A tyrosine sits on the target strand that the starting binder pairs with, offering both its backbone and its ring. The target is an NADP-dependent oxidoreductase domain-containing protein from Oesophagostomum dentatum, possibly a single domain of it, and the binder is an 81-residue miniprotein. All structures and binding effects here are computed and would need testing in the laboratory.

Target sequence: MWSKIRTSLSINETELTAVLNAALDNGYRLIDTAYLYGNEAIIGKTLKDYFKTGKLKREDVFITTKLPPSAHAPEDVEKCVDIQLKALQVDYIDLYLIHAPMPFQVFN

Starting binder: QSAYERVRGTFDVRYRGETVPLTLYVITRPPDASGRRPRILAAAAPGIDPDDDYSELELSEAARAFLRRNGVLSAVERFFR

A model of the two together, with the target as the first chain:
């Protein structure tokens, strides 16, 4: 069971960076975000400092994010994943949730 | 048109004492620079608010078997109940 960092409540860069630093420094390892929160670049920037200094490795952190509702067509999923990976500055997402009430049509 | 491959399964799972459907997708992305094809596990539970805590889902044996045969169970096993 992971101690979770819920990022949906803050879009201010200073506030989110402070929350992330405090949580990561205190053993929180699950980051819960989404495309629609508009905060993935801030999270990526913060994580990069931890990875660069060796305080954490990528495999120590569990990243769950969400496909935006506007990506209904299956062919848009790869585009969204690429955008989110670039913003987060990581090579993979651990768990990718569908941020829509009718998710079956996103994948056929 | 899409360069990735998808494997899909839908499973009845438990969530806060209720039986709900969970659809799991294992998405294999195009090869990276090393020639490996990264996998992404996507999940949808249409009866659950997407902002709610999906970690409360109790996966069925069938759902776990699906994740195992597609090589992704160990990466997410600690996330679910």

Each candidate carries substitutions in the binder and is compared with the incumbent, the best design so far.

## Candidate 1

Binder D53, in a loop, forms a salt bridge with target K4, while F79, in the second helix, rests against target W2, L30, F62 and L95. What happens to predicted affinity when D53Y and F79L are introduced?

It falls sharply, and no reliable binding arrangement emerges. Losing a charge pair or shrinking a hydrophobic anchor could each be responsible.

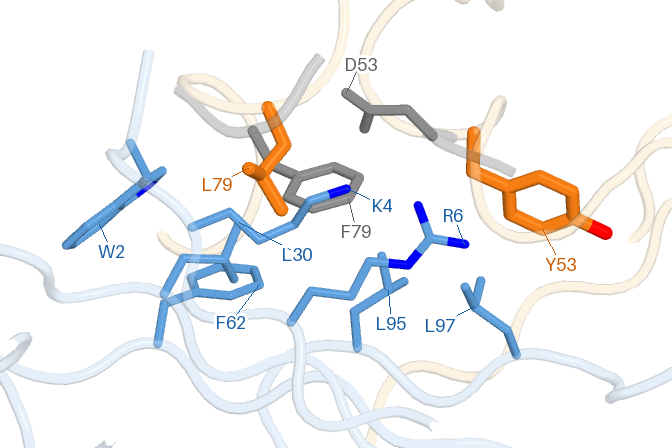
F79L and D53Y near target W2, K4, F62 and L95, with old side chains gray, new ones orange and target residues blue. Throughout, dashed lines are the polar contacts of just the one model drawn; the description keeps to bonds found in a majority of the models.

## Candidate 2

Binder R6, on the first strand, only grazes target P74, F107 and N108. If the R6L variant were made, would it be expected to lose grip?

Yes, its predicted grip loosens greatly, and the binder cannot be placed with confidence. Such faint original contacts do not explain the loss.

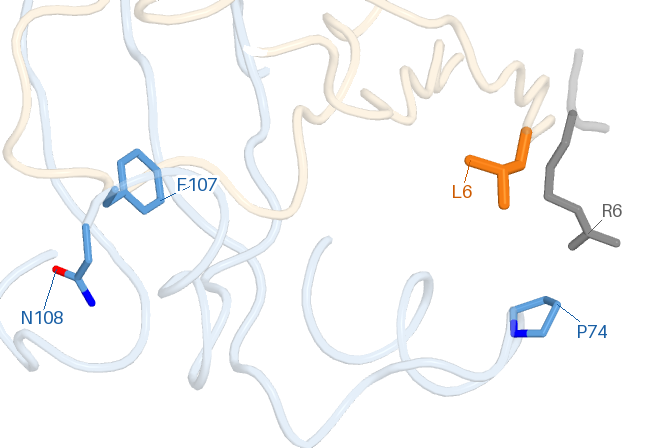
R6L with target P74, F107 and N108.

## Candidate 3

Binder Y25, on the second strand, leans on target F107, and I40, on the third, meets target V81 and Y96. Does Y25I with I40F do anything to predicted binding?

Not really. Both new side chains keep the same partners, which may be why, although binder R29 leaves target V81 and binder V76 leaves target F62. The starting design remains the incumbent.

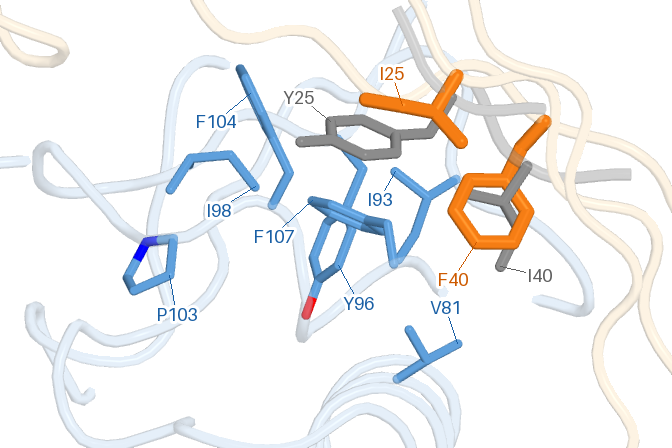
I40F and Y25I with target V81, Y96 and F107.

## Candidate 4

Binder A43 joins the third strand to the target through backbone hydrogen bonds with Y96 and I98. Is predicted binding gained or reduced with A43V?

Greatly reduced. The valine touches target L97, but the binder shifts and those hydrogen bonds disappear, along with contacts including the salt bridge to target K4. Branching right beside the backbone may crowd the paired strands.

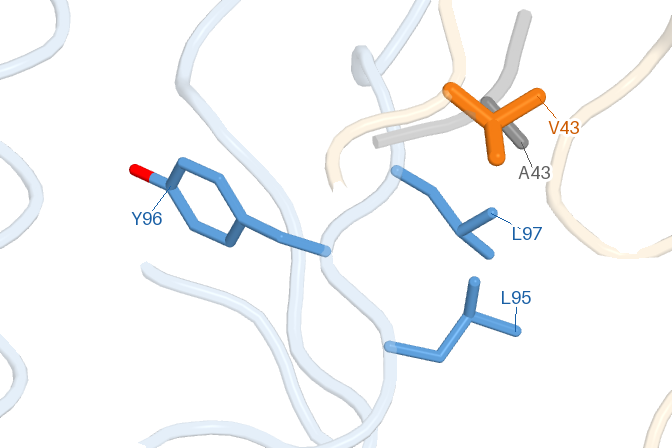
A43V with target L95, Y96 and L97.

## Candidate 5

In the binder's second helix, A75 brushes target F62 and V76 packs against it. How does predicted affinity respond to A75S with V76T?

It rises, and this becomes the incumbent. T76 keeps the F62 contact and adds a hydrogen bond to the backbone of target D94, while S75 touches the target only lightly. Elsewhere, binder S2 bonds to target E78 and binder D51 pairs with target K66. Threonine, a valine shape with a hydroxyl, plausibly suits this partly polar spot, though neither substitution is tested alone.

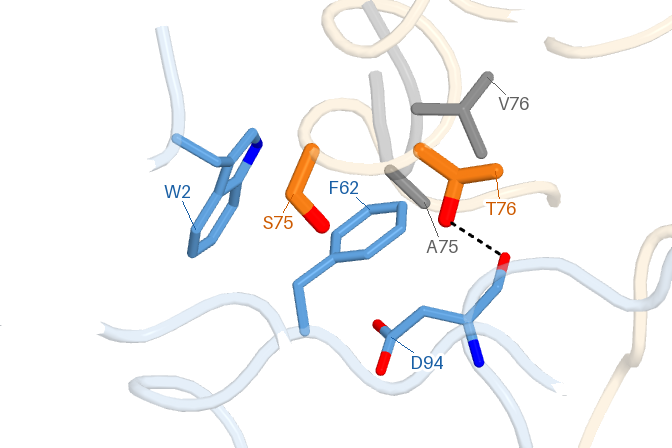
V76T and A75S with target W2, F62 and D94.

## Candidate 6

Binder S2, in the opening loop, hydrogen-bonds to target E78, and A43 pairs with target Y96 and I98. Would a variant with S2Y and A43R be expected to lose grip?

Yes, its predicted grip loosens greatly. Y2 finds no lasting partner, and R43 lies against target I98 and F104 in a shifted complex, without its backbone bonds. A long, charged side chain probably fits poorly among these hydrophobic residues, though both substitutions could contribute.

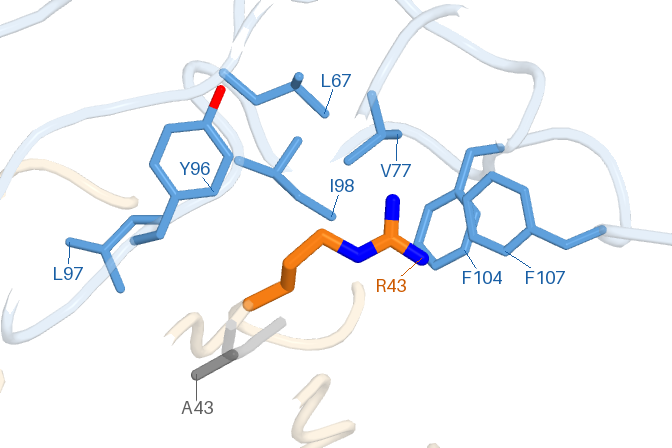
A43R with target Y96, L97, I98 and F104.

## Candidate 7

Binder A42, on the third strand, sits against target Y96. Does A42F do anything to predicted binding?

Yes, it weakens it. The ring keeps Y96 and also reaches target V77, so the contacts alone do not account for the drop. The space may simply be too tight for phenylalanine.

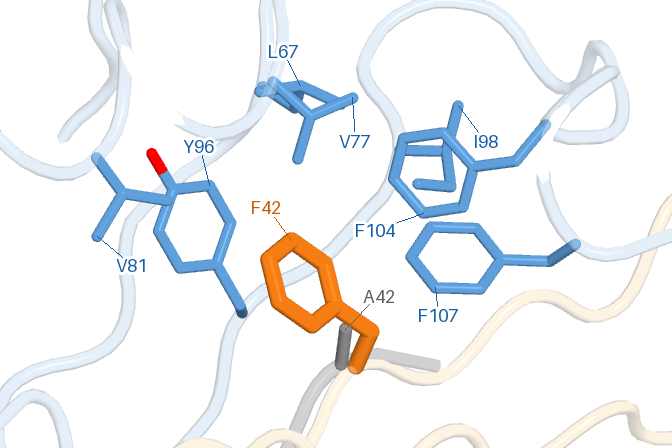
A42F with target V77, Y96 and F107.

## Candidate 8

In the incumbent, binder R6 forms a salt bridge with target E78. Is predicted binding gained or reduced with R6T?

Neither; it is about the same. T6 settles against target F107, perhaps making up for the lost charge pair. The substitution is not kept at this point.

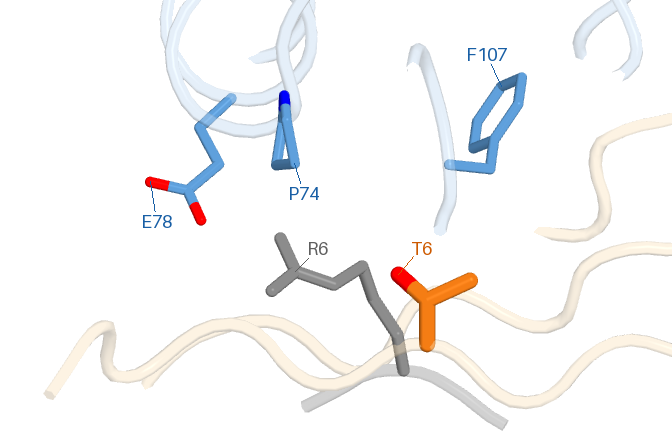
R6T with target P74, E78 and F107.

## Candidate 9

Binder loop residue D51 hydrogen-bonds to target Y37 and forms a salt bridge with target K66. What happens to predicted affinity with D51Q?

It holds steady. Glutamine keeps the Y37 bond but loses the salt bridge, while binder R36 gains one with target D91. A neutral polar side chain seems adequate here.

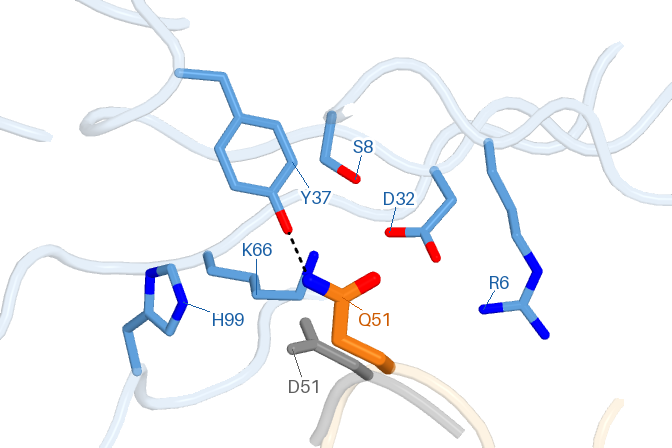
D51Q with target Y37, K66 and H99.

## Candidate 10

Binder Y54, in the same loop, lies against target L97. Would the Y54I variant be expected to lose grip?

Yes, its predicted grip loosens. Isoleucine still reaches L97, but it may cover that leucine less fully than a broad ring does.

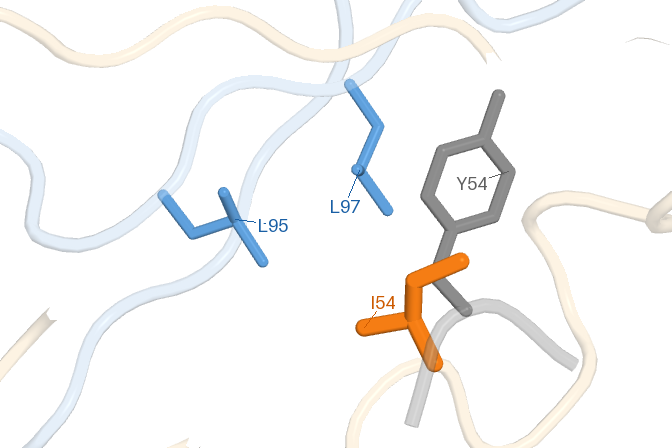
Y54I with target L95 and L97.

## Candidate 11

Binder I40 now touches target I93 and Y96, and binder loop residue L73 touches target Y92. Does I40F with L73F do anything to predicted binding?

Yes, it weakens it. F40 exchanges I93 for target V81, and F73 stays on Y92. Since I40F appeared in a neutral pair earlier, bulk at 73 is a suspect, but the partner substitution and the incumbent both differ.

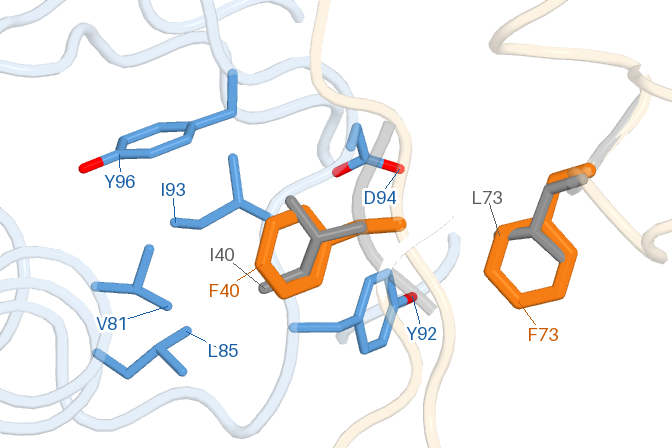
I40F and L73F with target V81, Y92, I93 and Y96.

## Candidate 12

Binder loop residue D32 lies near the like-charged target D91, and binder D52, also in a loop, skims target K4 and R6. Is predicted binding gained or reduced with D32N and D52Y?

Neither; it hardly moves. N32 replaces the repulsion with a hydrogen bond to D91, and Y52 lies against target R6. These loop contacts look favorable but may be too peripheral to matter.

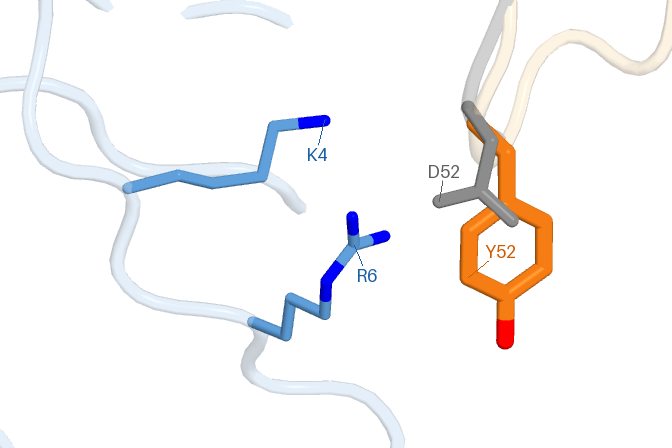
D52Y with target K4 and R6.

## Candidate 13

Binder R6 still pairs with target E78, while L67, in the binder's first helix, has no persistent contact with the target. What happens to predicted affinity when R6T and L67M come together?

It rises, giving a new incumbent. T6 again meets target F107, M67 stays off the target, and binder R29 gains a hydrogen bond to the backbone of target D91. Because R6T alone was neutral, the gain seems to need L67M, alone or in combination, perhaps through packing within the binder.

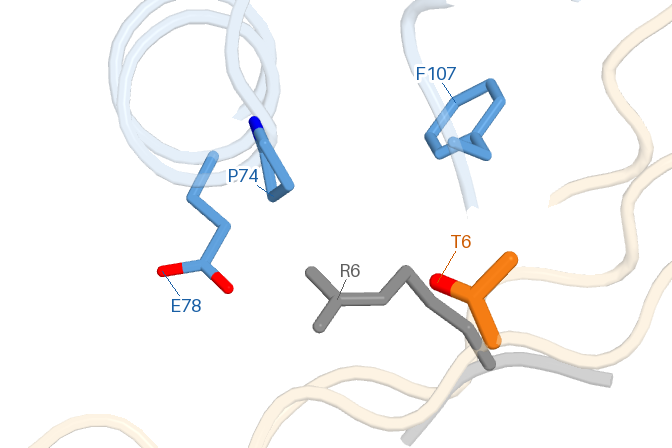
R6T with target P74, E78 and F107.

## Candidate 14

Binder S2 bonds to target E78, and A43 to the backbone of target Y96 and I98. Would a variant with S2Y and A43L be expected to lose grip?

No, its predicted grip stays about the same. Y2 loses the E78 bond, but L43 preserves the strand pairing and adds contacts with target L95 and L97. Leucine is uncharged and branches farther out than valine, which may explain why it fits.

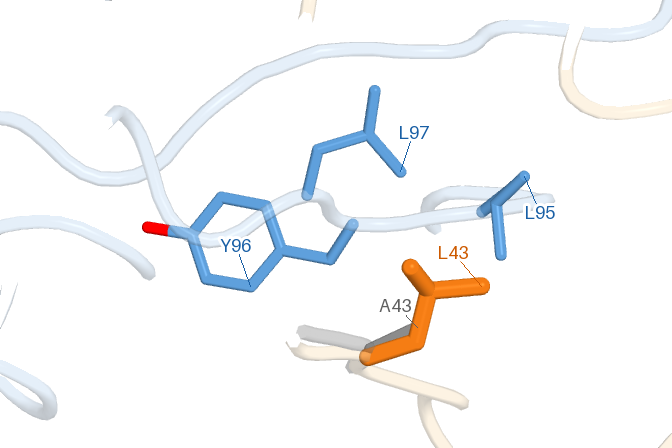
A43L with target L95, Y96 and L97.

## Candidate 15

Binder F79 rests on target L30, F62 and L95, and S2 retains its bond to target E78. Does S2H with F79L do anything to predicted binding?

Yes, it weakens it. H2 has no stable partner, and L79 keeps F62 and L95 but no longer reaches L30. The E78 bond was dispensable in the previous candidate, so the smaller side chain at 79 is the likelier cause, though it is never tested alone.

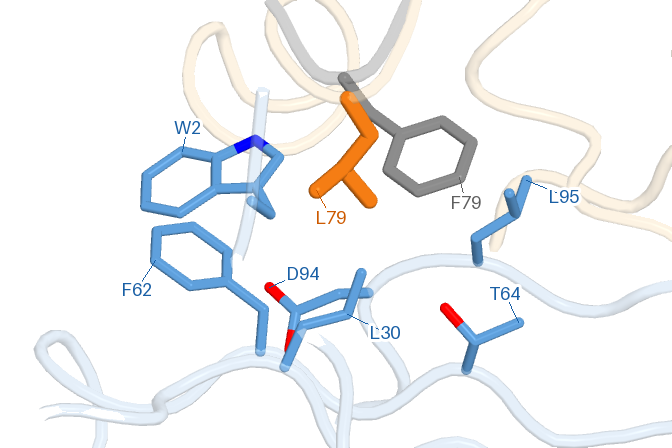
F79L with target L30, F62 and L95.

## Candidate 16

Binder A43 holds its backbone bonds to target Y96 and I98. Is predicted binding gained or reduced with A43L by itself?

Neither; it is essentially unchanged. L43 keeps those bonds and touches target L95 and L97, but binder P50 loses L97 and binder D51 loses target K66. The gains and losses may cancel.

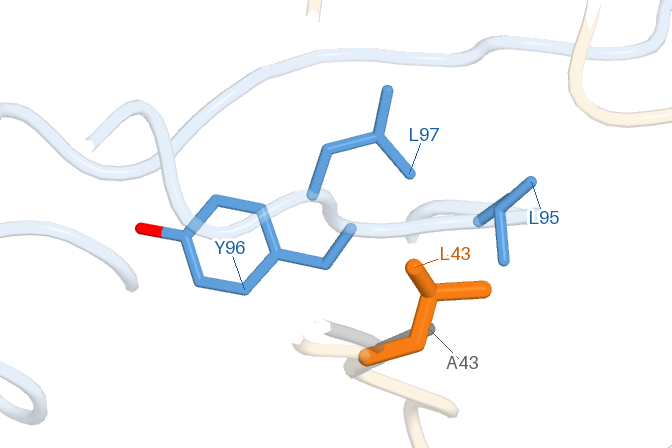
A43L alone, with target L95, Y96 and L97.

## Candidate 17

Binder T6 sits against target F107, and loop residue P38 is only just in reach of target D91. What happens to predicted affinity with T6S and P38K?

It holds steady. S6 gives up F107, while K38 packs against D91 and forms a salt bridge with it. The two effects may offset each other, or both may be small.

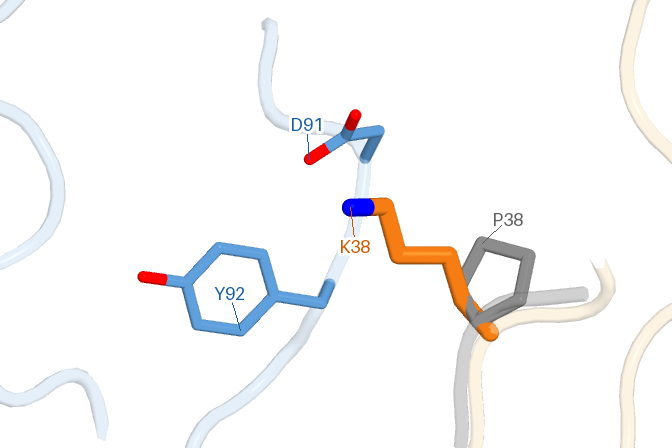
P38K with target D91 and Y92.

## Candidate 18

Binder R39, in the loop just before the third strand, makes glancing contact with target I93. Would the R39A variant be expected to lose grip?

No, its predicted grip tightens, and it becomes the incumbent. A39 makes no lasting contact itself, but binder P38 now meets target Y92, S2 meets target P74, and the backbone of A3 bonds to target E78. Contacts with target L85 and I93 are lost. The benefit is probably indirect, with a smaller side chain letting the binder settle differently.

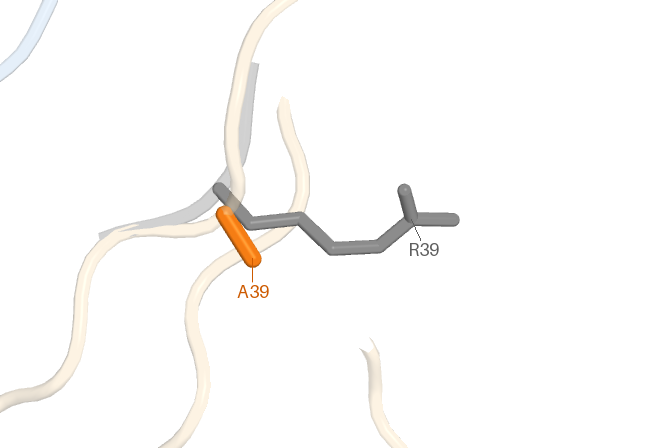
R39A, with no target residue near enough to be drawn.

## What the target asks of a binder

The best design is candidate 18, which carries R6T, R39A, L67M, A75S and V76T. It is predicted to bind far better than the start, with a confidently modelled interface.

Final binder: QSAYETVRGTFDVRYRGETVPLTLYVITRPPDASGRRPAILAAAAPGIDPDDDYSELELSEAARAFMRRNGVLSSTERFFR

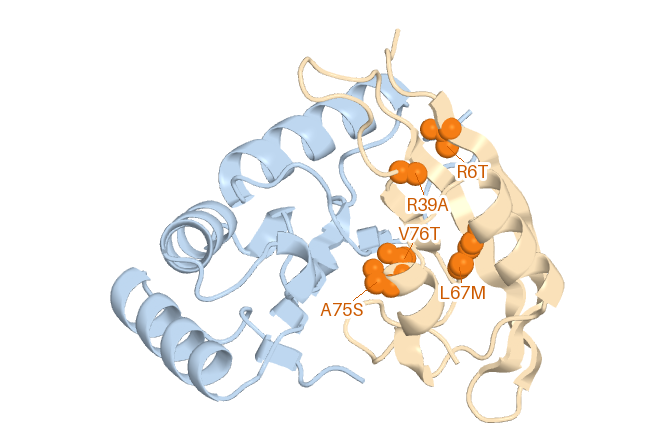
The final complex, with the target pale blue, the binder pale orange and side chains that differ from the start as orange spheres.

The predictions favor a binder strand that pairs with the backbone of target Y96 and I98 through positions 41 and 43. Alanine suits 42, where phenylalanine does worse. Alanine or leucine suits 43, whereas the designs with valine or arginine there lose the pairing.

Around that strand, the models favor aromatic rings at binder 79, against target L30, F62 and L95, and at 54, against target L97. They also favor threonine at 76, which reaches the backbone of target D94, alongside serine at 75. Binder 51 can be acidic or neutral as it bonds to target Y37. At binder 6, near target F107, small polar residues are tolerated, while leucine fares badly in the starting design.

Off the direct interface, the predictions prefer alanine at binder 39 and, in company with T6, methionine at 67. They give little reason to add loop contacts with target D91 or R6, and they argue against any substitution that disturbs the paired strands.